Shaping a nanobody against a DUF4402 protein

The surface this nanobody is modelled to cover is a stretch of strands, loops and a little helix, rich in threonine and alanine. It belongs to a DUF4402 domain-containing protein from a marine sediment metagenome. All structures and binding outcomes here are predicted by computer, and none has been measured.

Target sequence: MSDKRELGERPSFPVASTAFAQLSFPNGATGATLIDTATLNINGVIEQIEIEISTFTDGAKTMTINIASAQNANLFNEGSLADATTHLKQALSFKNSADADFNPALVDGALTLTGTISGDPGASGGTVDVTIFYR

Starting nanobody: QVQLQESGGGLVQAGGSLRLSCAASGTLSNILLYGWYRQAPGKEREFVAAILWTGDTDYADSVKGRFTISRDNAKNTVYLQMNSLKPEDTAVYYCAVTILLFRKPGPTTYWGQGTQVTVSS

Co-folded model of the target and the binder:
């Protein structure tokens, strides 16, 4: 389990907490290796999700990111995310309804993060860094 | 749990076509992909094709341009259309489904019993 306490050791100003996971995809990814998963533990309301995707040798390949809880299989679900890009996704509470990327959710416990790459990323493989900001 | 039933195998002449079907039943949730694999006598099981829940498809190099994977979501059924068949395509073909189970590390794959495909020269 990643260390969730990193942000809790700061001065008394209120700040969002973060949870982080990295997904990895090998050179030659095919079949089951097109998918990687991680577990995140969050107690609070998710406000923002940052998805940083490494540069693929085959830049035509894209990522799909799903985040699920025991009660909601599609708490977050976004496809066609380009490589070599940091994708910032914001909850309704940070934007008006027309600009929101997902509805905020109160999360109590384990989330499953699933990444699916659309095909072989090529020689350098691929990584996806997901940071969830919550309060 | 999950059960998979393959059908559509048989004997065909080289250059011919077959269409395999695989019907999935049971507790089907959070499906990540369906796949087809094959195993020839004395060889290891090898990847043939996959269709992801997004609709994206992936193929082994040896079958690209000849085989097409598709699915019918309403019937929970995946298909493999095999054209321009060659004697080296002779194998038992297995359907697989990969699902994500909460509170269990990593995806879980369920397998069918297999269907024989024989391509005569």
């Amino acid at each position: 389990m990643s260390d969730k306490r990193e942000l809790g050791e700061r001065p008394s100003f209120p700040v969002a907490s973060t949870a982080f996971a990295q997904l990895s995809f090998p050179n030659g990814a095919t079949g089951a290796t097109l998918i990687d998963t991680a577990t995140l533990n969050i107690n609070g309301v998710i406000e923002q999700i940052e998805i940083e995707i490494s540069t693929f040798t085959d830049g035509a390949k894209t990522m799909t990111i799903n985040i699920a809880s025991a009660q909601n299989a599609n708490l977050f679900n976004e496809g066609s995310l380009a490589d070599a890009t940091t994708h910032l996704k914001q909850a309704l509470s940070f934007k008006n309804s027309a600009d929101a990327d997902f509805n905020p959710a109160l999360v109590d416990g384990a989330l499953t993060l699933t990444g699916t790459i659309s095909g072989d990323p090529g020689a350098s493989g691929g990584t996806v860094d997901v940071t969830i900001f919550y309060r | 749990q999950v059960q998979l039933q393959e059908s559509g195998g048989g004997l065909v002449q080289a250059g011919g076509s077959l269409r395999l079907s695989c019907a999935a039943s049971g507790t089907l949730s959070n499906i990540l992909l369906y796949g087809w694999y094959r195993q020839a006598p004395g060889k290891e099981r090898e990847f043939v094709a996959a269709i992801l829940w997004t609709g994206d498809t992936d193929y082994a190099d040896s079958v690209k341009g000849r085989f097409t994977i598709s699915r019918d979501n309403a019937k929970n059924t995946v298909y493999l259309q095999m054209n321009s068949l060659k004697p080296e395509d002779t194998a038992v073909y297995y359907c697989a489904v990969t699902i994500l189970l909460f509170r269990k590390p990593g995806p879980t794959t369920y397998w069918g019993q297999g269907t024989q495909v024989t391509v005569s020269s």

Numbering runs sequentially along each chain, without an antibody scheme. Substitutions are always in the nanobody, and target residues are marked as such. Each mutant is compared with the parent sequence, the best design up to that point.

1. Problem: The starting nanobody has no reliable placement on the target, so its contacts are unknown. What does changing leucine 100 to tryptophan in CDR3 do? Solution: Predicted affinity decreases. The mutant cannot be placed reliably either, so no contact explains the cost of the larger ring.

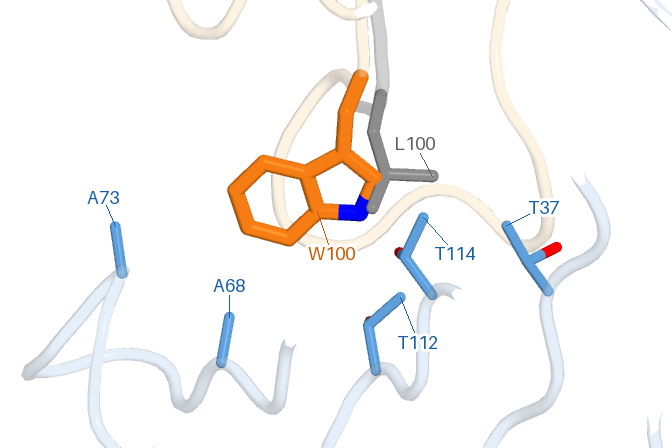
Leucine 100 to tryptophan near target Thr112 and Thr114, with the old side chain gray, the new one orange and target residues blue. These views use one predicted model apiece and draw its polar contacts as dashes; the text goes by what most predictions agree on, which may be fewer bonds.

2. Problem: Thr54 in CDR2 likewise has no known partner. How does threonine 54 to leucine fare? Solution: Predicted affinity is essentially unchanged, and the parent sequence stays. Trading a hydroxyl for more hydrocarbon leaves the placement uncertain.

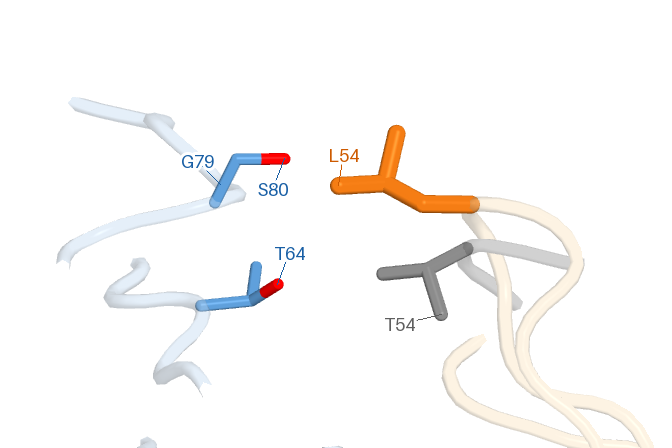
Threonine 54 to leucine, with target Thr64, Gly79 and Ser80.

3. Problem: What about asparagine 30 to serine in CDR1 with aspartate 56 to glutamate in CDR2, both without established contacts? Solution: The pair is computed to be unfavorable. One polar side chain shrinks and the other lengthens, but no dependable interface emerges to show why.

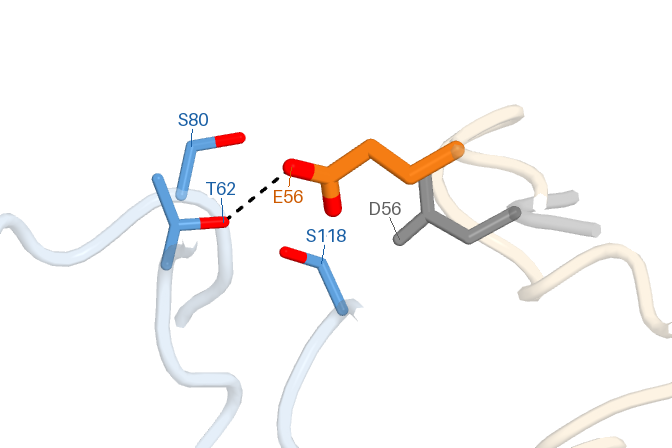
Aspartate 56 to glutamate, with target Thr62, Ser80 and Ser118.

4. Problem: With contacts still undefined, what follows from leucine 52 to isoleucine in CDR2 and leucine 100 to valine? Solution: Predicted affinity decreases. Both replacements branch closer to the backbone, but the binding position remains unresolved and offers no explanation.

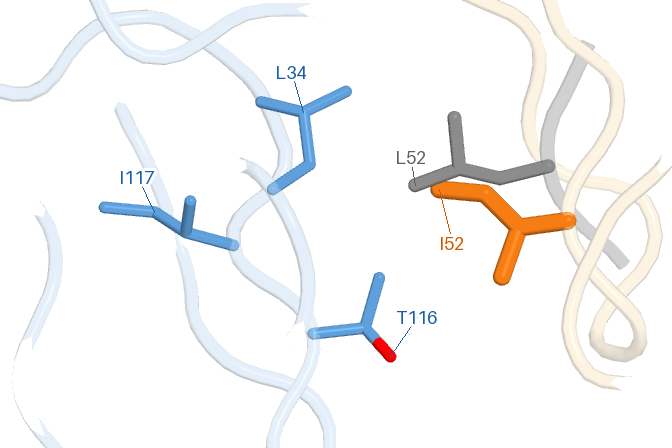
Leucine 52 to isoleucine, with target Leu34, Thr116 and Ile117.

5. Problem: Two aromatic residues also lack known partners. What happens with tryptophan 53 to histidine in CDR2 and phenylalanine 102 to leucine in CDR3? Solution: This mutant is computed to be favorable and becomes the parent sequence. A credible complex appears, with His53 against target Thr64 and Leu102 against target Ala73. Smaller side chains may sit more easily among these short residues, though neither substitution is tested alone.

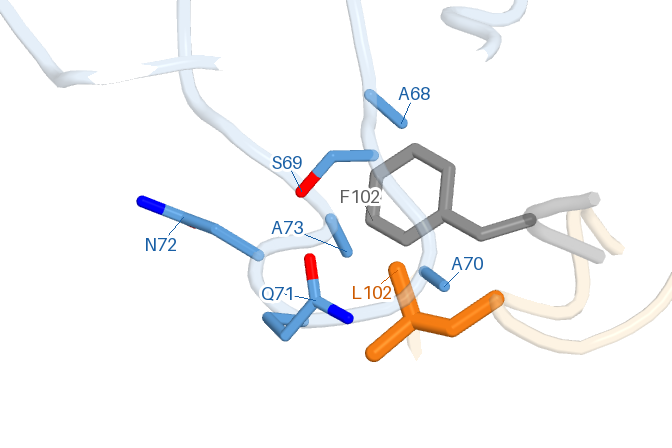
Phenylalanine 102 to leucine beside target Ala68 through Ala73, with the old binder laid onto the new pose.

6. Problem: Pro105 in CDR3 only grazes target Thr112. What is the effect of proline 105 to histidine? Solution: Predicted affinity increases, and the substitution is kept. His105 makes no lasting contact, but His53 moves from target Thr64 to lie against target Thr116 and hydrogen bond with it, while Thr54 takes over Thr64. The benefit seems indirect, perhaps because removing proline lets the nanobody settle differently.

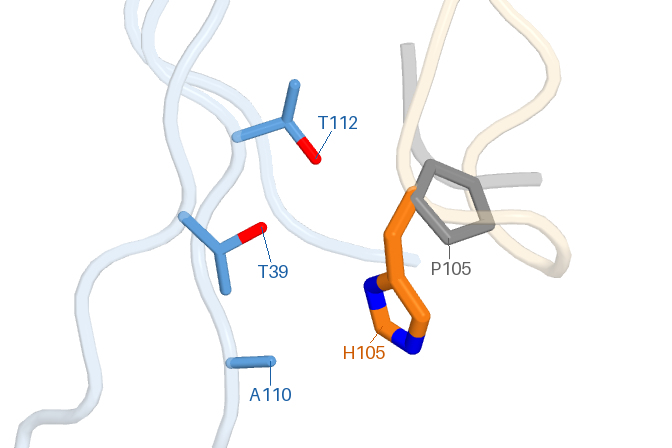
Proline 105 to histidine, with target Thr39, Ala110 and Thr112.

7. Problem: In CDR1, Leu32 touches target Ile35, and Leu33 touches target Ala32 and Ile35. Leu52 rests on target Leu34. What if we change leucine 32 to isoleucine, leucine 33 to isoleucine and leucine 52 to isoleucine? Solution: Predicted affinity decreases sharply, and the complex is no longer reliably placed. Since isoleucine is just as hydrophobic, shape probably matters at one or more of these positions.

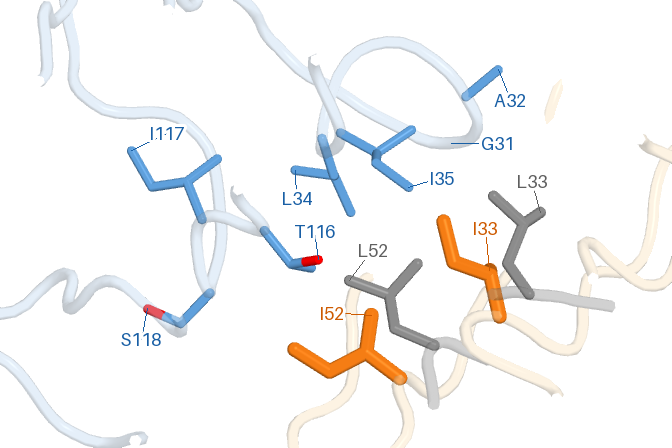
Leucine 52 to isoleucine and leucine 33 to isoleucine, with target Ala32, Leu34 and Ile35.

8. Problem: In CDR3, Arg103 has no stable partner and Gly106 brushes target Thr37. How do arginine 103 to glutamate and glycine 106 to serine fare? Solution: Together they are computed to be favorable, and both join the parent sequence. Neither gains a contact, but His105 now leans on target Ala110 and hydrogen bonds to target Thr112. The altered charge or the less flexible backbone may help position the histidine.

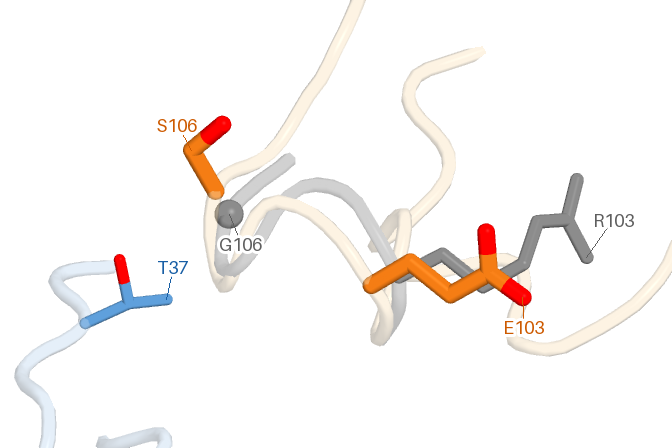
Glycine 106 to serine and arginine 103 to glutamate, with target Thr37.

9. Problem: Leu33 covers target Ala32 and Ile35, while Thr108 in CDR3 has no consistent contact. What comes of leucine 33 to alanine with threonine 108 to valine? Solution: Predicted affinity decreases. Ala33 scarcely reaches target Ile35, Val108 finds no partner, and the nanobody's Asp58 loses its hydrogen bond to target Thr30. Lost hydrophobic coverage is a plausible cause, although Val108 may contribute.

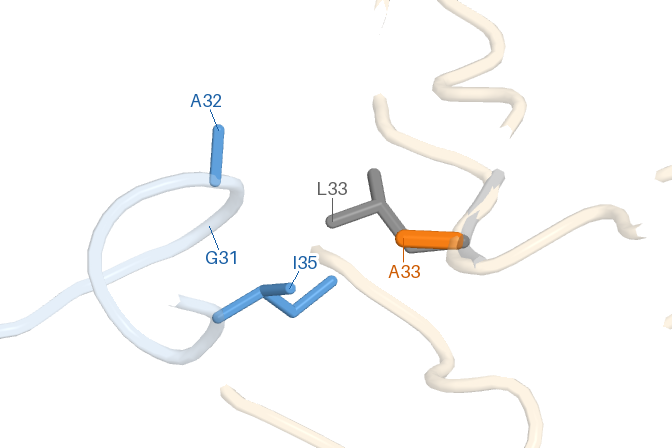
Leucine 33 to alanine, with target Gly31, Ala32 and Ile35.

10. Problem: Leu52 now touches target Leu34 and Thr116, and His105 engages target Ala110 and Thr112. What do leucine 52 to methionine and histidine 105 to asparagine do? Solution: The combination is computed to be strongly unfavorable. Met52 keeps both neighbors. Asn105 retains the hydrogen bond to target Thr112 but leaves Ala110, and His53 no longer nestles against target Thr116. Preserving a hydrogen bond may not be enough when the surrounding fit loosens.

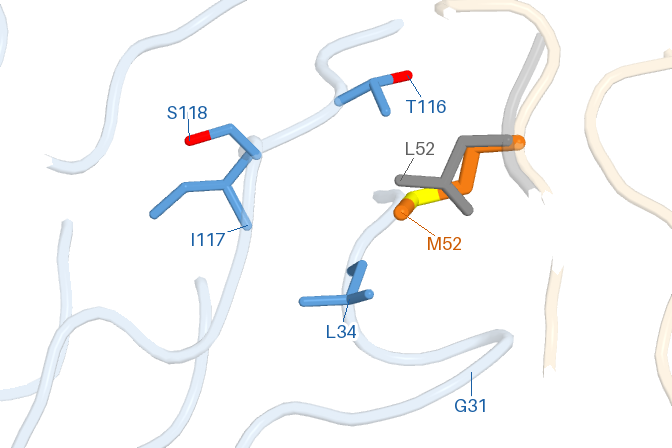
Leucine 52 to methionine, with target Leu34, Thr116 and Ile117.

11. Problem: Leu33 lies against target Ala32 and Ile35, and Leu102 now just skims target Ala68, Ser69 and Thr112. How does the nanobody take leucine 33 to phenylalanine with leucine 102 to isoleucine? Solution: There is a large decrease in predicted affinity. Phe33 keeps the same partners, and Ile102 shifts to target Ala70. The contacts do not account for so large a loss, and either new shape could be responsible.

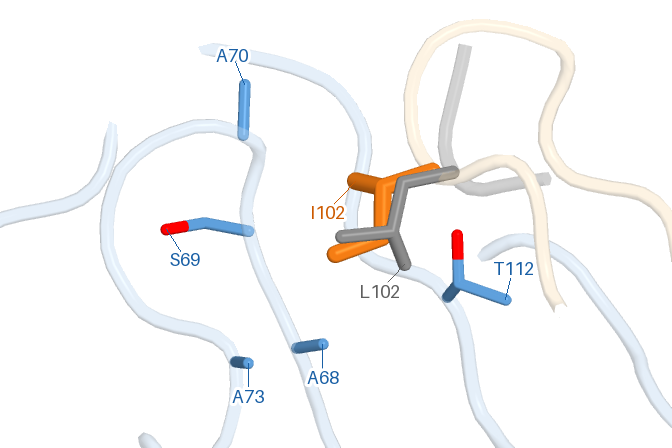
Leucine 102 to isoleucine, with target Ala68, Ser69, Ala70 and Ala73.

12. Problem: His53 hydrogen bonds to target Thr116, Leu102 lightly meets target Ala68, Ser69 and Thr112, and His105 holds target Ala110 and Thr112. What about histidine 53 to tryptophan, leucine 102 to phenylalanine and histidine 105 to arginine? Solution: Predicted affinity decreases steeply. Trp53 keeps the hydrogen bond but leans on target Thr64 and Asn66, Phe102 meets target Ala70, and Leu52 gains target Ile35. Arg105 loses both histidine contacts and only brushes target Thr37 and Thr39. That loss may matter, as may the restored aromatic bulk.

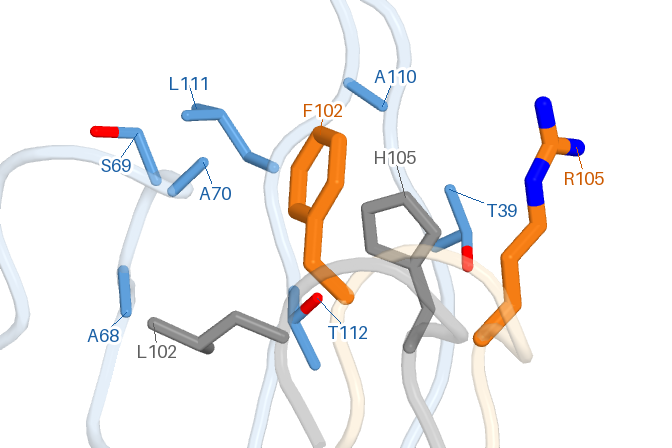
Histidine 105 to arginine and leucine 102 to phenylalanine, with target Ala70, Ala110 and Thr112.

13. Problem: Leu32 touches target Ile35. Asp58 in CDR2 sits against target Thr30 and Leu34, hydrogen bonding to Thr30 and the backbone of target Gly31. What results from leucine 32 to isoleucine with aspartate 58 to asparagine? Solution: This mutant is computed to be highly unfavorable, and its placement becomes uncertain. An amide accepts hydrogen bonds less well than a carboxylate, which could explain it. However, Ile32 was also present when the placement dissolved in mutant 7, so it is equally suspect.

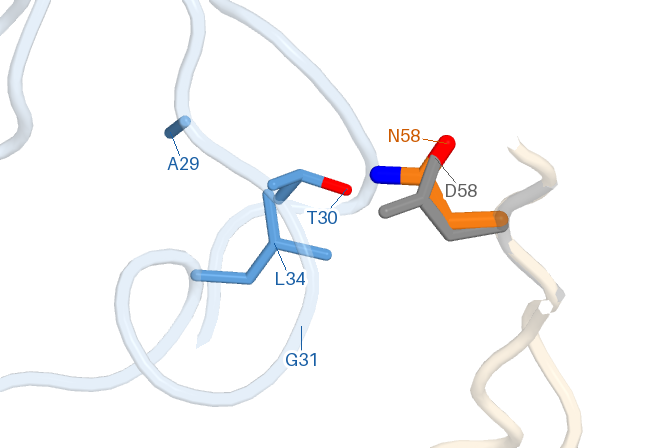
Aspartate 58 to asparagine near target Thr30, Gly31 and Leu34, with the mutant laid onto the earlier design's pose.

14. Problem: Thr98, Ile99 and Leu101 in CDR3 make no persistent target contacts. What happens with threonine 98 to isoleucine, isoleucine 99 to arginine and leucine 101 to aspartate? Solution: Predicted affinity increases, and all three are carried forward. Ile98 takes over target Ala32 from Leu33, which gains target Gly31. Leu32 adds target Thr114, and Leu102 settles on target Ala68. Arg99 and Asp101 have no steady partner. Hydrophobic coverage plausibly improves while charges face the solvent, but the credit cannot be divided.

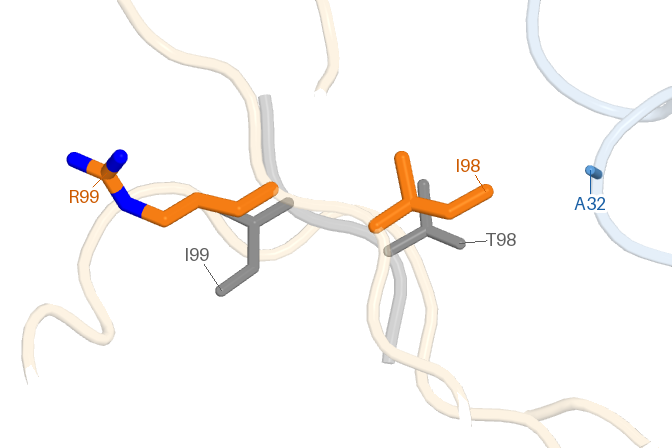
Threonine 98 to isoleucine and isoleucine 99 to arginine, with target Ala32.

15. Problem: Leu52 now rests on target Leu34 and Ile35, and Leu102 on target Ala68, Ser69 and Ala73. What do leucine 52 to methionine and leucine 102 to isoleucine bring? Solution: The pair is computed to be unfavorable. Met52 exchanges target Ile35 for Thr116, while Ile102 gives up its partners for target Ala70. Leucine's shape probably fits better at one or both sites.

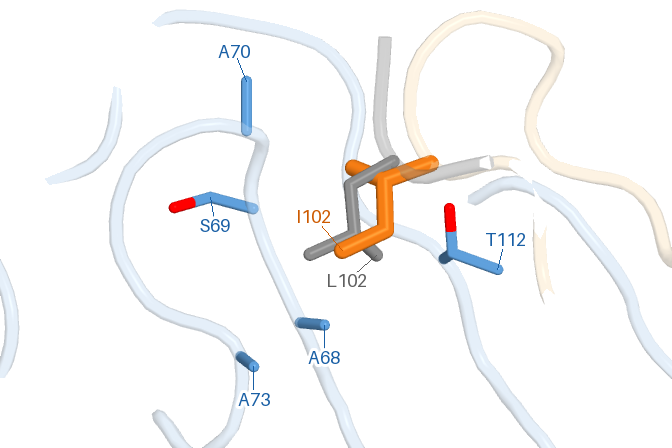
Leucine 102 to isoleucine, with target Ala68, Ser69, Ala70 and Ala73.

The best design is mutant 14, which also carries the substitutions of mutants 5, 6 and 8. Its interface is confidently modelled, and its predicted binding is far better than at the start.

Final nanobody: QVQLQESGGGLVQAGGSLRLSCAASGTLSNILLYGWYRQAPGKEREFVAAILHTGDTDYADSVKGRFTISRDNAKNTVYLQMNSLKPEDTAVYYCAVIRLDLEKHSPTTYWGQGTQVTVSS

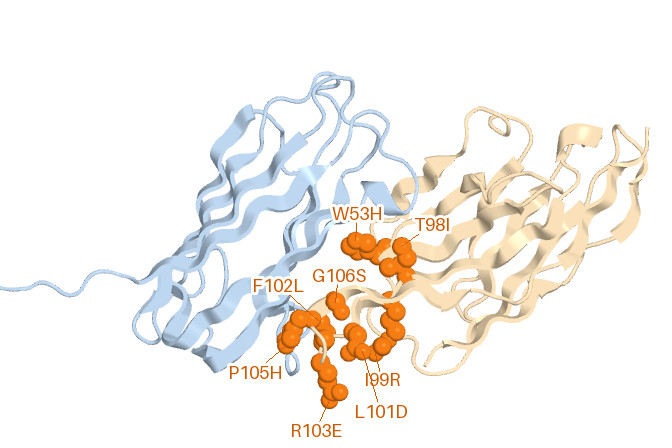
The final complex, with the target pale blue, the nanobody pale orange and side chains that differ from the start as orange spheres.

For this target, the predictions favor medium-sized hydrophobic side chains over the patch from target Gly31 to Ile35: leucine at nanobody positions 32, 33 and 52, and isoleucine at 98. Framework Phe47 covers target Thr30 and Gly31. Leu100 meets target Thr112, and Leu102 fits against target Ala68, Ser69 and Ala73.

They also favor compact polar partners for the target's threonines: His53 for Thr116, Asp58 for Thr30 and His105 for Thr112, each combining a hydrogen bond with close contact. Charged residues are tolerated at nanobody positions 99, 101 and 103, which lack steady contacts.

The predictions argue against swapping the interface leucines, even for similar residues, restoring large aromatics at 53 and 102, or replacing Asp58 or His105. Most of these warnings come from combined substitutions, so they are firmer for the combinations than for any single position.